A protein surface that combines β-strand with helix poses two chemical problems at once. Its backbone and charged groups need hydrogen-bond partners to replace the water they give up, while its nonpolar side chains need a cover of matching shape. This site, on a DUF493 domain-containing protein from Verrucomicrobiota, posed both, and the binder was a nanobody of 118 residues.

The target sequence was: MRELNQDELDQLFPAECHFKVICKDREGMEKDLNQSLEDIGLTGIVFQPRGRSAKGTYITFDLSMVVESHERMRAMDEAIRAVEGVRMLL

The starting nanobody was: EVQLVESGGGLVQAGGSLRLSCAASGFTVGNYSMGWYRQAPGKQRVVVASIYSDGGTYYPDSVKGRFTISRDNAKNTVYLQMNSLKPEDTAVYYCAKMTGGWRVTVHWGQGTQVTVSS

Structure prediction before any mutation:
Amino acid sequence: MRELNQDELDQLFPAECHFKVICKDREGMEKDLNQSLEDIGLTGIVFQPRGRSAKGTYITFDLSMVVESHERMRAMDEAIRAVEGVRMLL
Amino acid sequence: EVQLVESGGGLVQAGGSLRLSCAASGFTVGNYSMGWYRQAPGKQRVVVASIYSDGGTYYPDSVKGRFTISRDNAKNTVYLQMNSLKPEDTAVYYCAKMTGGWRVTVHWGQGTQVTVSS
């Protein structure tokens, strides 16, 4: 299966998406993630903590939701990556 | 191996009905977002129905009220009931499994032709 181009991606939405955010396990991390999405107009989002690294340095949050457009997904990506402590989005 | 096999397409007169089936293997359909897409000649493949892992559904206005997506987890099969068919519904219909987060991956079936004559 080949990668989808922009026009093909746009035609997939609205779509249910399942995201993993790997970030530092710090006080306020979940609050800051929620605020980043609220800043772009997404409210009521619940990041679910899933697991910590063996040394307790990192935590993974899951987020599952229907995303209305590829543009919205890209905006979410940018907002979450800008939060201090975010290491990886999957 | 993920496989999606569509069936149930064919030739039907305008106003008629068809039921498409998508038999899935290699995964459990109830755990994933599944969808039906269609592609008319020279057009992009577009969504006509989605069923999400929580059971919620989506239909674009062009088919809302006429098309119904459903799934039977015991048979690992997704269906598209198409009623009040119009010539503009003529297309190849594809079953899709949606996988991924920030990088969306779609597994497509091979498609089944639906032709609606006036």

None of these nanobodies was made or assayed, so every structure and binding effect was a prediction. Residues were numbered sequentially along each chain, without an antibody numbering scheme. Each mutant was built on the best design so far and compared with it.

## Mutant 1: position 58

The first replacement was tyrosine 58 to leucine, in the nanobody's second binding loop, CDR2, and computed binding went down. An aromatic ring had become a branched hydrocarbon, but neither design could be placed reliably on the target, so no particular contact could be blamed.

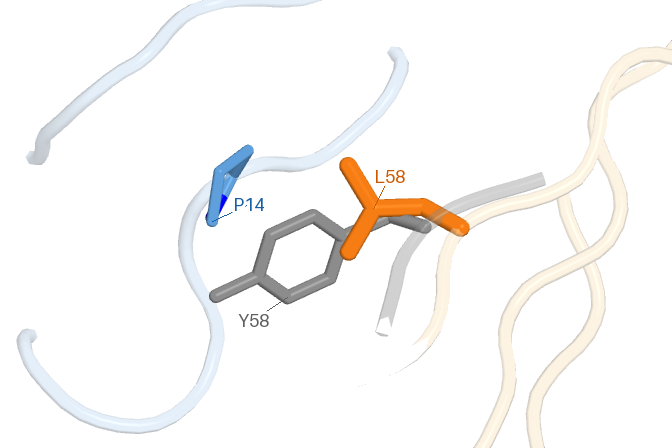
Tyrosine 58 to leucine with target Pro14, showing the old side chain in gray, the new one in orange and the target in blue. In every panel, a dashed line is a polar contact in that particular model; the text counts only contacts that most of the models share.

## Mutant 2: position 33

In CDR1, serine 33 to arginine had a negative predicted effect. It put a long, positively charged side chain where a small hydroxyl had been, and the nanobody's orientation remained uncertain.

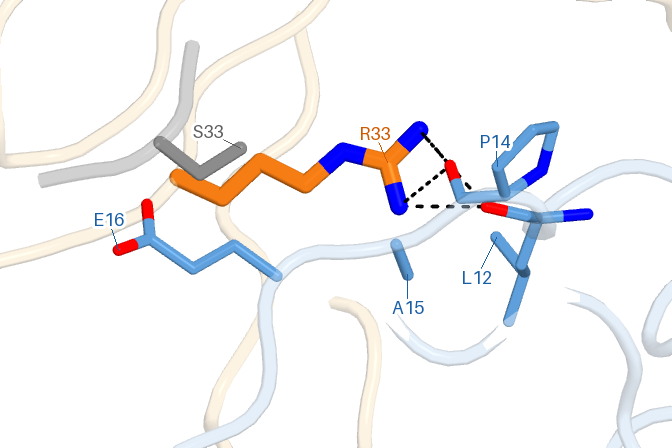
Serine 33 to arginine, with target Leu12, Pro14, Ala15 and Glu16.

## Mutant 3: position 53

Serine 53 to lysine, in CDR2, made the nanobody less likely to bind, by the model. Length and charge both increased, and without a dependable structure the cause stayed open.

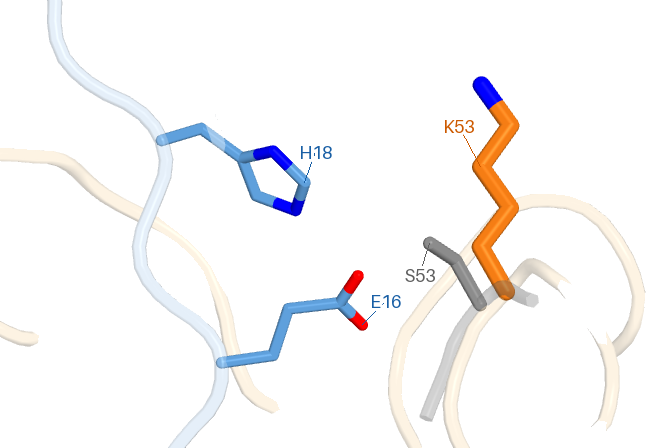
Serine 53 to lysine, with target Glu16 and His18.

## Mutant 4: position 101

With glycine 101 to leucine, in CDR3, the modelled interface deteriorated. Glycine permits backbone turns that other residues resist, so the loop may have needed that freedom, although no trustworthy contacts were available to support the idea.

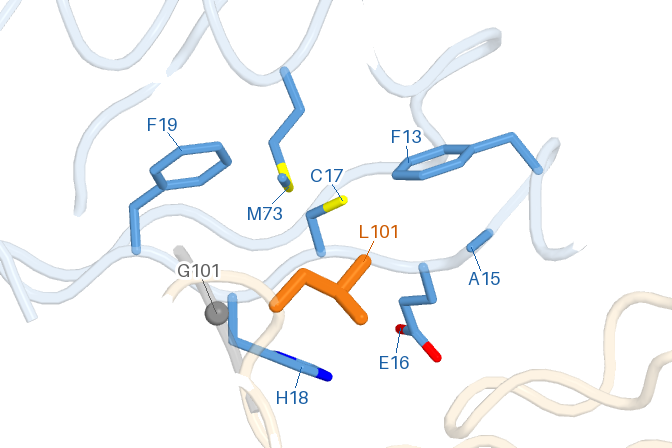
Glycine 101 to leucine, with target Phe13, Ala15 through Phe19, and Met73.

## Mutant 5: position 52

Next came tyrosine 52 to asparagine, in CDR2, and the predicted effect was negative. Asparagine could still form hydrogen bonds but offered much less surface for packing. The complex was too uncertain to show whether that mattered.

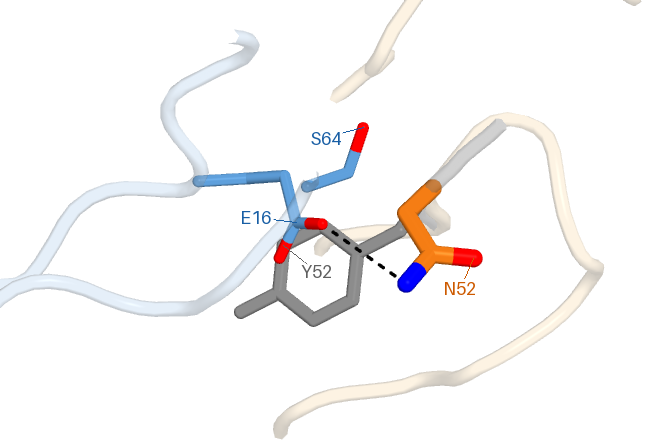
Tyrosine 52 to asparagine, with the old binder laid onto the new pose and target Glu16 and Ser64 drawn.

## Mutant 6: positions 98 and 101

Two CDR3 replacements, methionine 98 to phenylalanine and glycine 101 to tryptophan, together lowered computed binding. Both added aromatic bulk, their effects could not be separated, and the docking was still unresolved.

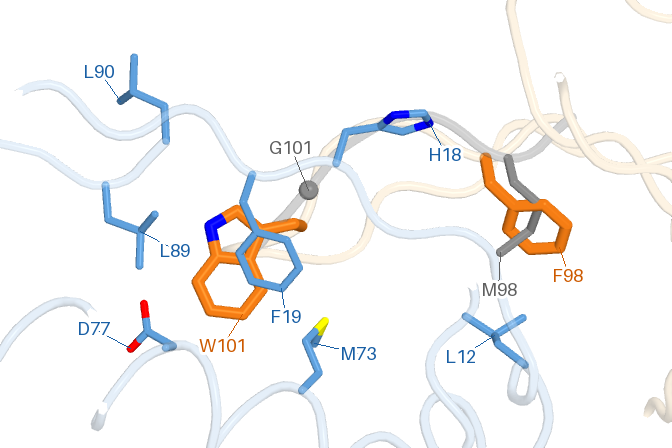
Methionine 98 to phenylalanine and glycine 101 to tryptophan, with target residues including Leu12, His18, Phe19 and Met73.

## Mutant 7: position 58

Tyrosine 58 to phenylalanine left computed binding about where it was, and tyrosine stayed. Set beside the leucine result, this suggested that the ring mattered more than its hydroxyl, though its partner on the target could not be identified.

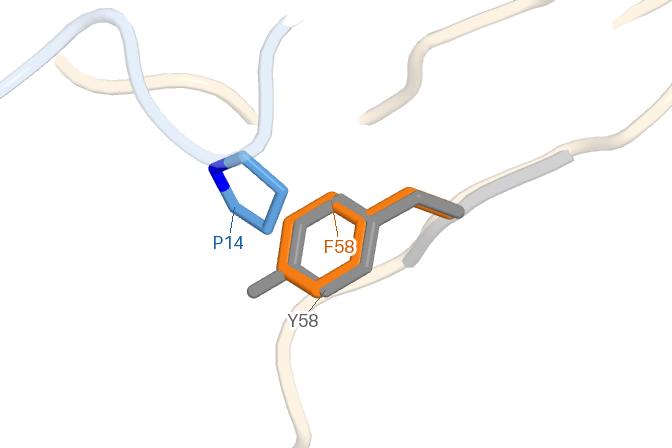
Tyrosine 58 to phenylalanine, with target Pro14.

## Mutant 8: position 58

The modelled interface deteriorated with tyrosine 58 to glutamate. Trading the ring for a carboxylate fitted the same reading, again without reliable contacts. The starting nanobody was still the best design so far.

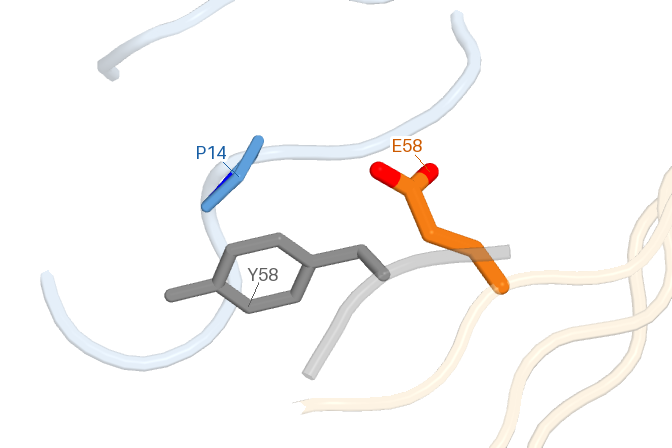
Tyrosine 58 to glutamate, with target Pro14.

## Mutant 9: position 100

Glycine 100 to alanine, in CDR3, sent computed binding up sharply, and this mutant became the best design so far. The nanobody now had a well-defined place on the target. Its Ala100 rested against target Cys17 and formed a main-chain hydrogen bond with the backbone of target His18, both in a strand.

A single methyl group probably did two jobs here. It supplied a little nonpolar surface, and it narrowed the range of shapes open to the loop, which would make pairing with a strand less costly.

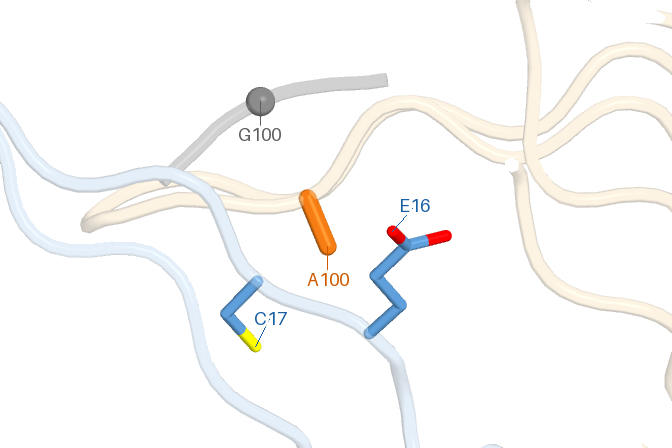
Glycine 100 to alanine, with target Glu16 and Cys17.

## Mutant 10: position 98

On that background, methionine 98 to isoleucine had a positive predicted effect and was carried forward. Methionine had leaned on target Leu12, whereas isoleucine held no lasting contact, so the contacts did not explain the gain. Isoleucine's preference for an extended backbone may have steadied the base of CDR3.

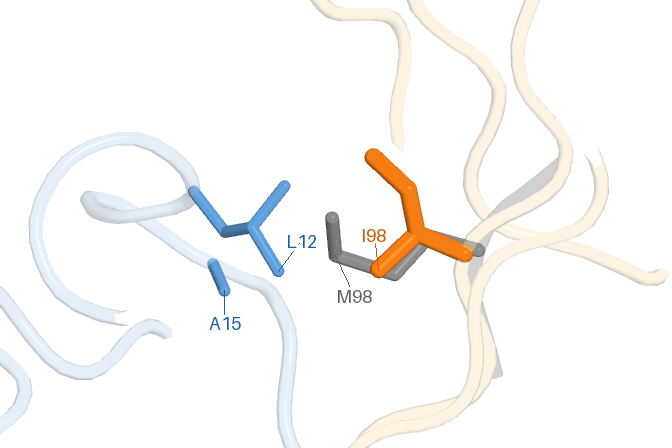
Methionine 98 to isoleucine, with target Leu12 and Ala15.

## Mutant 11: position 53

Serine 53 to tyrosine made the nanobody far less likely to bind, by the model. Serine had held target Glu16 with two hydrogen bonds, one from its backbone and one from its side chain, and tyrosine kept only the first. Its hydroxyl presumably lay too far out to reach the same carboxylate. A need for a short donor also fitted the earlier lysine result, and serine stayed.

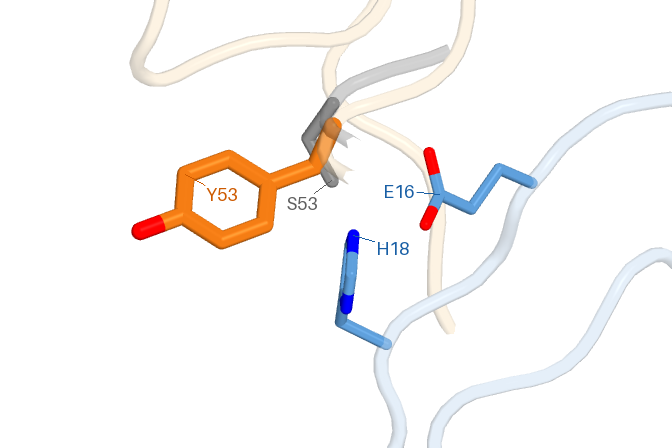
Serine 53 to tyrosine, with target Glu16 and His18.

## Mutant 12: position 58

After tyrosine 58 to isoleucine, computed binding went down, and the replacement was dropped. Both side chains lay against target Pro14. Elsewhere, binder Tyr52 gained a hydrogen bond to that proline's backbone, and target Leu12 gained binder Val104 as a partner while losing Trp108. These exchanges gave no clear explanation, but aromatic faces stack well on proline, and a branched chain may have been a poorer match.

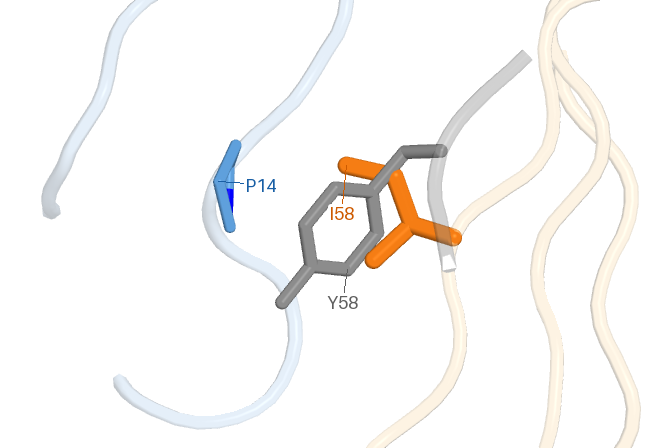
Tyrosine 58 to isoleucine, with target Pro14.

## Mutant 13: positions 58 and 102

Tyrosine 58 to proline came with tryptophan 102 to phenylalanine, in CDR3, and the modelled interface deteriorated. Binder Pro58 lost the contact with target Pro14. Binder Trp102 had nestled among target Phe19, Val21, Met76, Asp77, Ile80, Leu89 and Leu90, with a hydrogen bond to the backbone of Lys20.

Phenylalanine, smaller and without a ring NH, kept most of that packing but lost Met76 and the hydrogen bond. Binder Asp54 also came close to the like-charged target Glu16. Any of these changes could have contributed, and neither replacement was kept.

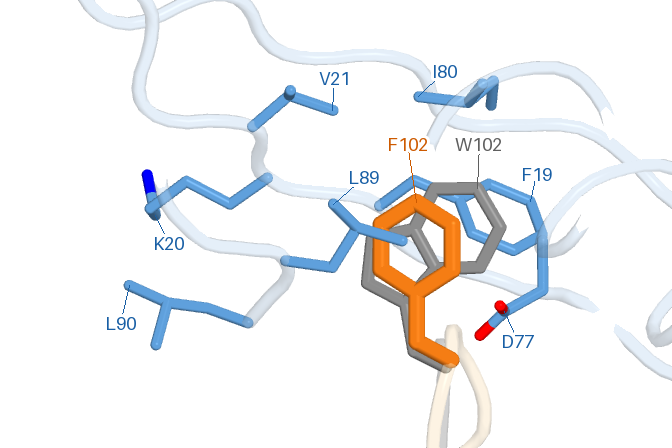
Tryptophan 102 to phenylalanine, with target Phe19, Lys20, Val21, Asp77, Ile80, Leu89 and Leu90.

## Mutant 14: positions 33 and 54

Serine 33 to histidine came with aspartate 54 to serine, and the modelled interface improved. In CDR1, Ser33 had only grazed target Glu16, while His33 lay against Ala15 and Glu16 and hydrogen-bonded to the glutamate's backbone. In CDR2, Asp54 had brushed the same glutamate, and Ser54 made no persistent contact. Binder Tyr52 also gained packing and a hydrogen bond at target Pro14.

Histidine plausibly reached a strand that serine was too short to engage, and removing the aspartate may have eased charge repulsion. The credit could not be divided, and both replacements entered the best design so far.

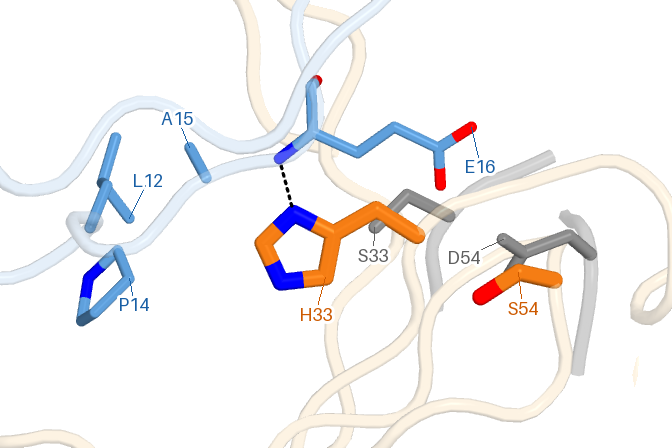
Serine 33 to histidine and aspartate 54 to serine, with target Leu12, Pro14, Ala15 and Glu16.

## Mutant 15: positions 58 and 98

For tyrosine 58 to leucine plus isoleucine 98 to serine, the predicted effect was strongly negative, and both were discarded. Leucine still touched target Pro14, but binder Tyr52 lost its packing against Pro14 and Ala15. Serine gave up isoleucine's faint contact with target Leu12.

A new hydrogen bond from binder Trp102 to the backbone of target Leu90 did not compensate, nor did a salt bridge from binder Arg103 to target Glu3. Leucine had already been unfavorable alone, and serine may have added to the cost by loosening CDR3.

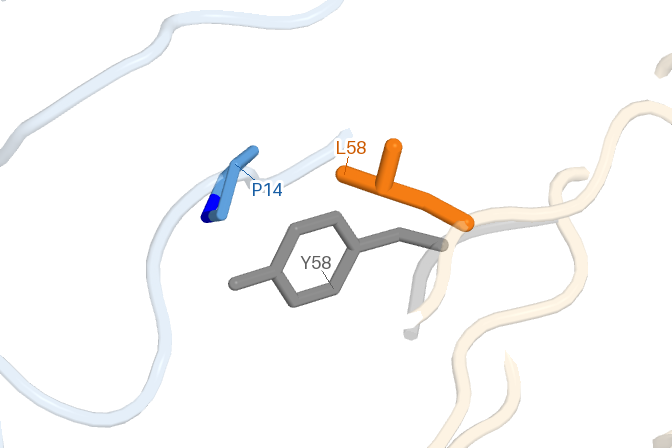
Tyrosine 58 to leucine, with target Pro14.

## Mutant 16: position 52

Computed binding fell with tyrosine 52 to threonine, so tyrosine remained. It had spanned target Pro14, Ala15, Glu16 and Val66 and hydrogen-bonded to the Pro14 backbone, whereas threonine reached only Glu16. Like asparagine earlier, it was probably too small to cover this junction of loop and strand.

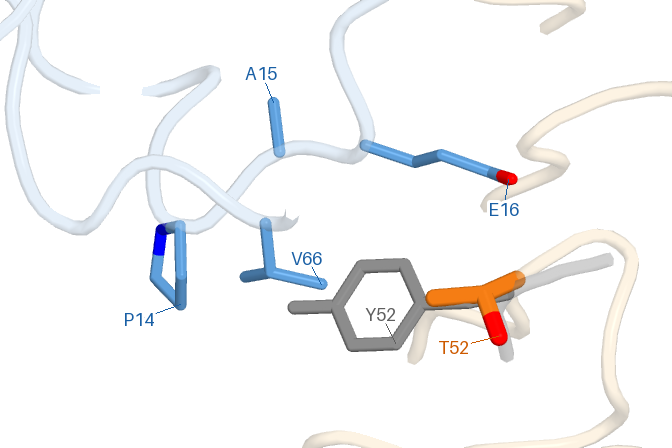
Tyrosine 52 to threonine, with target Pro14, Ala15, Glu16 and Val66.

## Mutant 17: position 58

With tyrosine 58 to arginine, the nanobody was about as likely to bind as before, by the model, and the replacement was not adopted. Packing against target Pro14 gave way to a salt bridge with target Glu68. The backbone of binder Val47 gained a hydrogen bond to target Gln11, while binder Trp108 left target Leu12. Gains and losses seemed roughly to cancel.

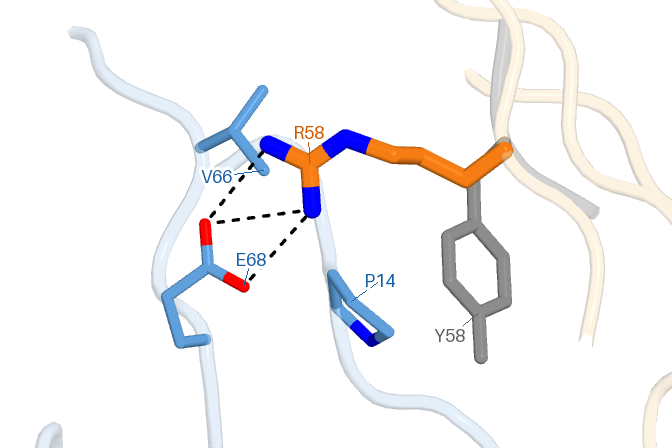
Tyrosine 58 to arginine, with target Pro14, Val66 and Glu68.

## Mutant 18: position 102

Tryptophan 102 to methionine had a negative predicted effect and was set aside. Of the broad, mostly nonpolar target patch that tryptophan had covered, methionine touched only Leu90, and the hydrogen bond to the Lys20 backbone disappeared. Hydrophobicity alone apparently could not substitute for a wide, rigid ring carrying a donor.

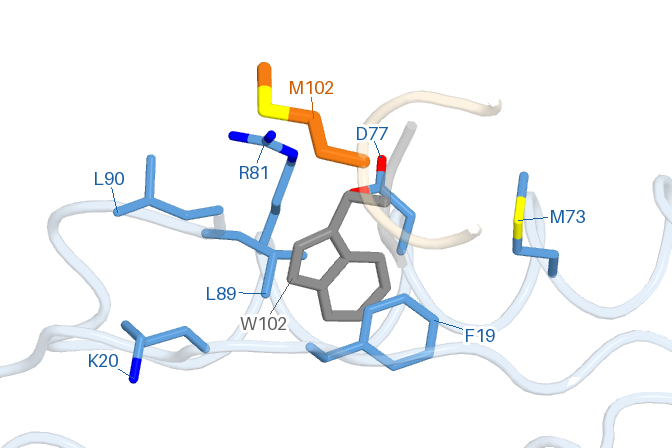
Tryptophan 102 to methionine, with target residues including Phe19, Lys20, Asp77, Leu89 and Leu90.

## The best design and what the predictions favored

The best design overall was mutant 14, far more likely to bind than the start, by the model. It carried serine 33 to histidine, aspartate 54 to serine, methionine 98 to isoleucine and glycine 100 to alanine.

Its sequence was: EVQLVESGGGLVQAGGSLRLSCAASGFTVGNYHMGWYRQAPGKQRVVVASIYSSGGTYYPDSVKGRFTISRDNAKNTVYLQMNSLKPEDTAVYYCAKITAGWRVTVHWGQGTQVTVSS

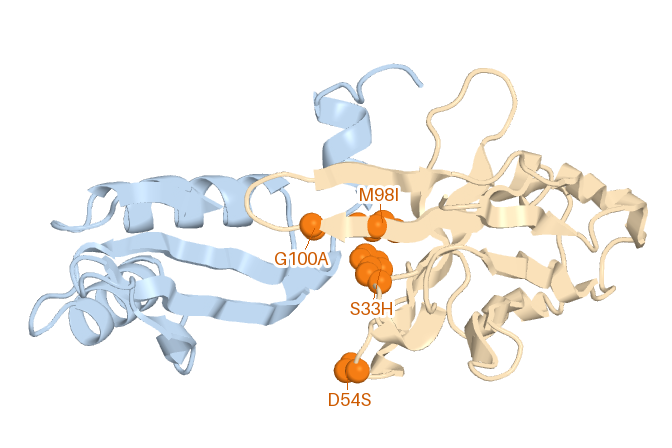
The whole final complex, with the target in pale blue, the binder in pale orange and the side chains that differ from the start as orange spheres.

The predictions favored a binder that followed the target from Pro14 to Lys20, combining hydrogen bonds to its backbone with close packing. On the nanobody, that meant alanine at 100 against the strand, tryptophan at 102 across the nonpolar patch between strands and helix, tyrosine at 52 over the loop junction, and a short serine donor at 53 for target Glu16. Histidine at 33 and serine at 54 were favored as a pair, and isoleucine at 98 despite scarcely meeting the target. Position 58 suited an aromatic ring, with arginine an even trade.

Around that center, binder Tyr37, Val106 and Trp108 covered target Leu12, binder Val46 met target Gln11, and binder Val104 met target Leu9 and Met73, although none of these positions was varied.

The predictions argued against small polar residues at binder position 52, long or bulky ones at 53, arginine at 33, branched hydrocarbons or glutamate at 58, added bulk at Gly101, and a slimmer side chain in place of Trp102.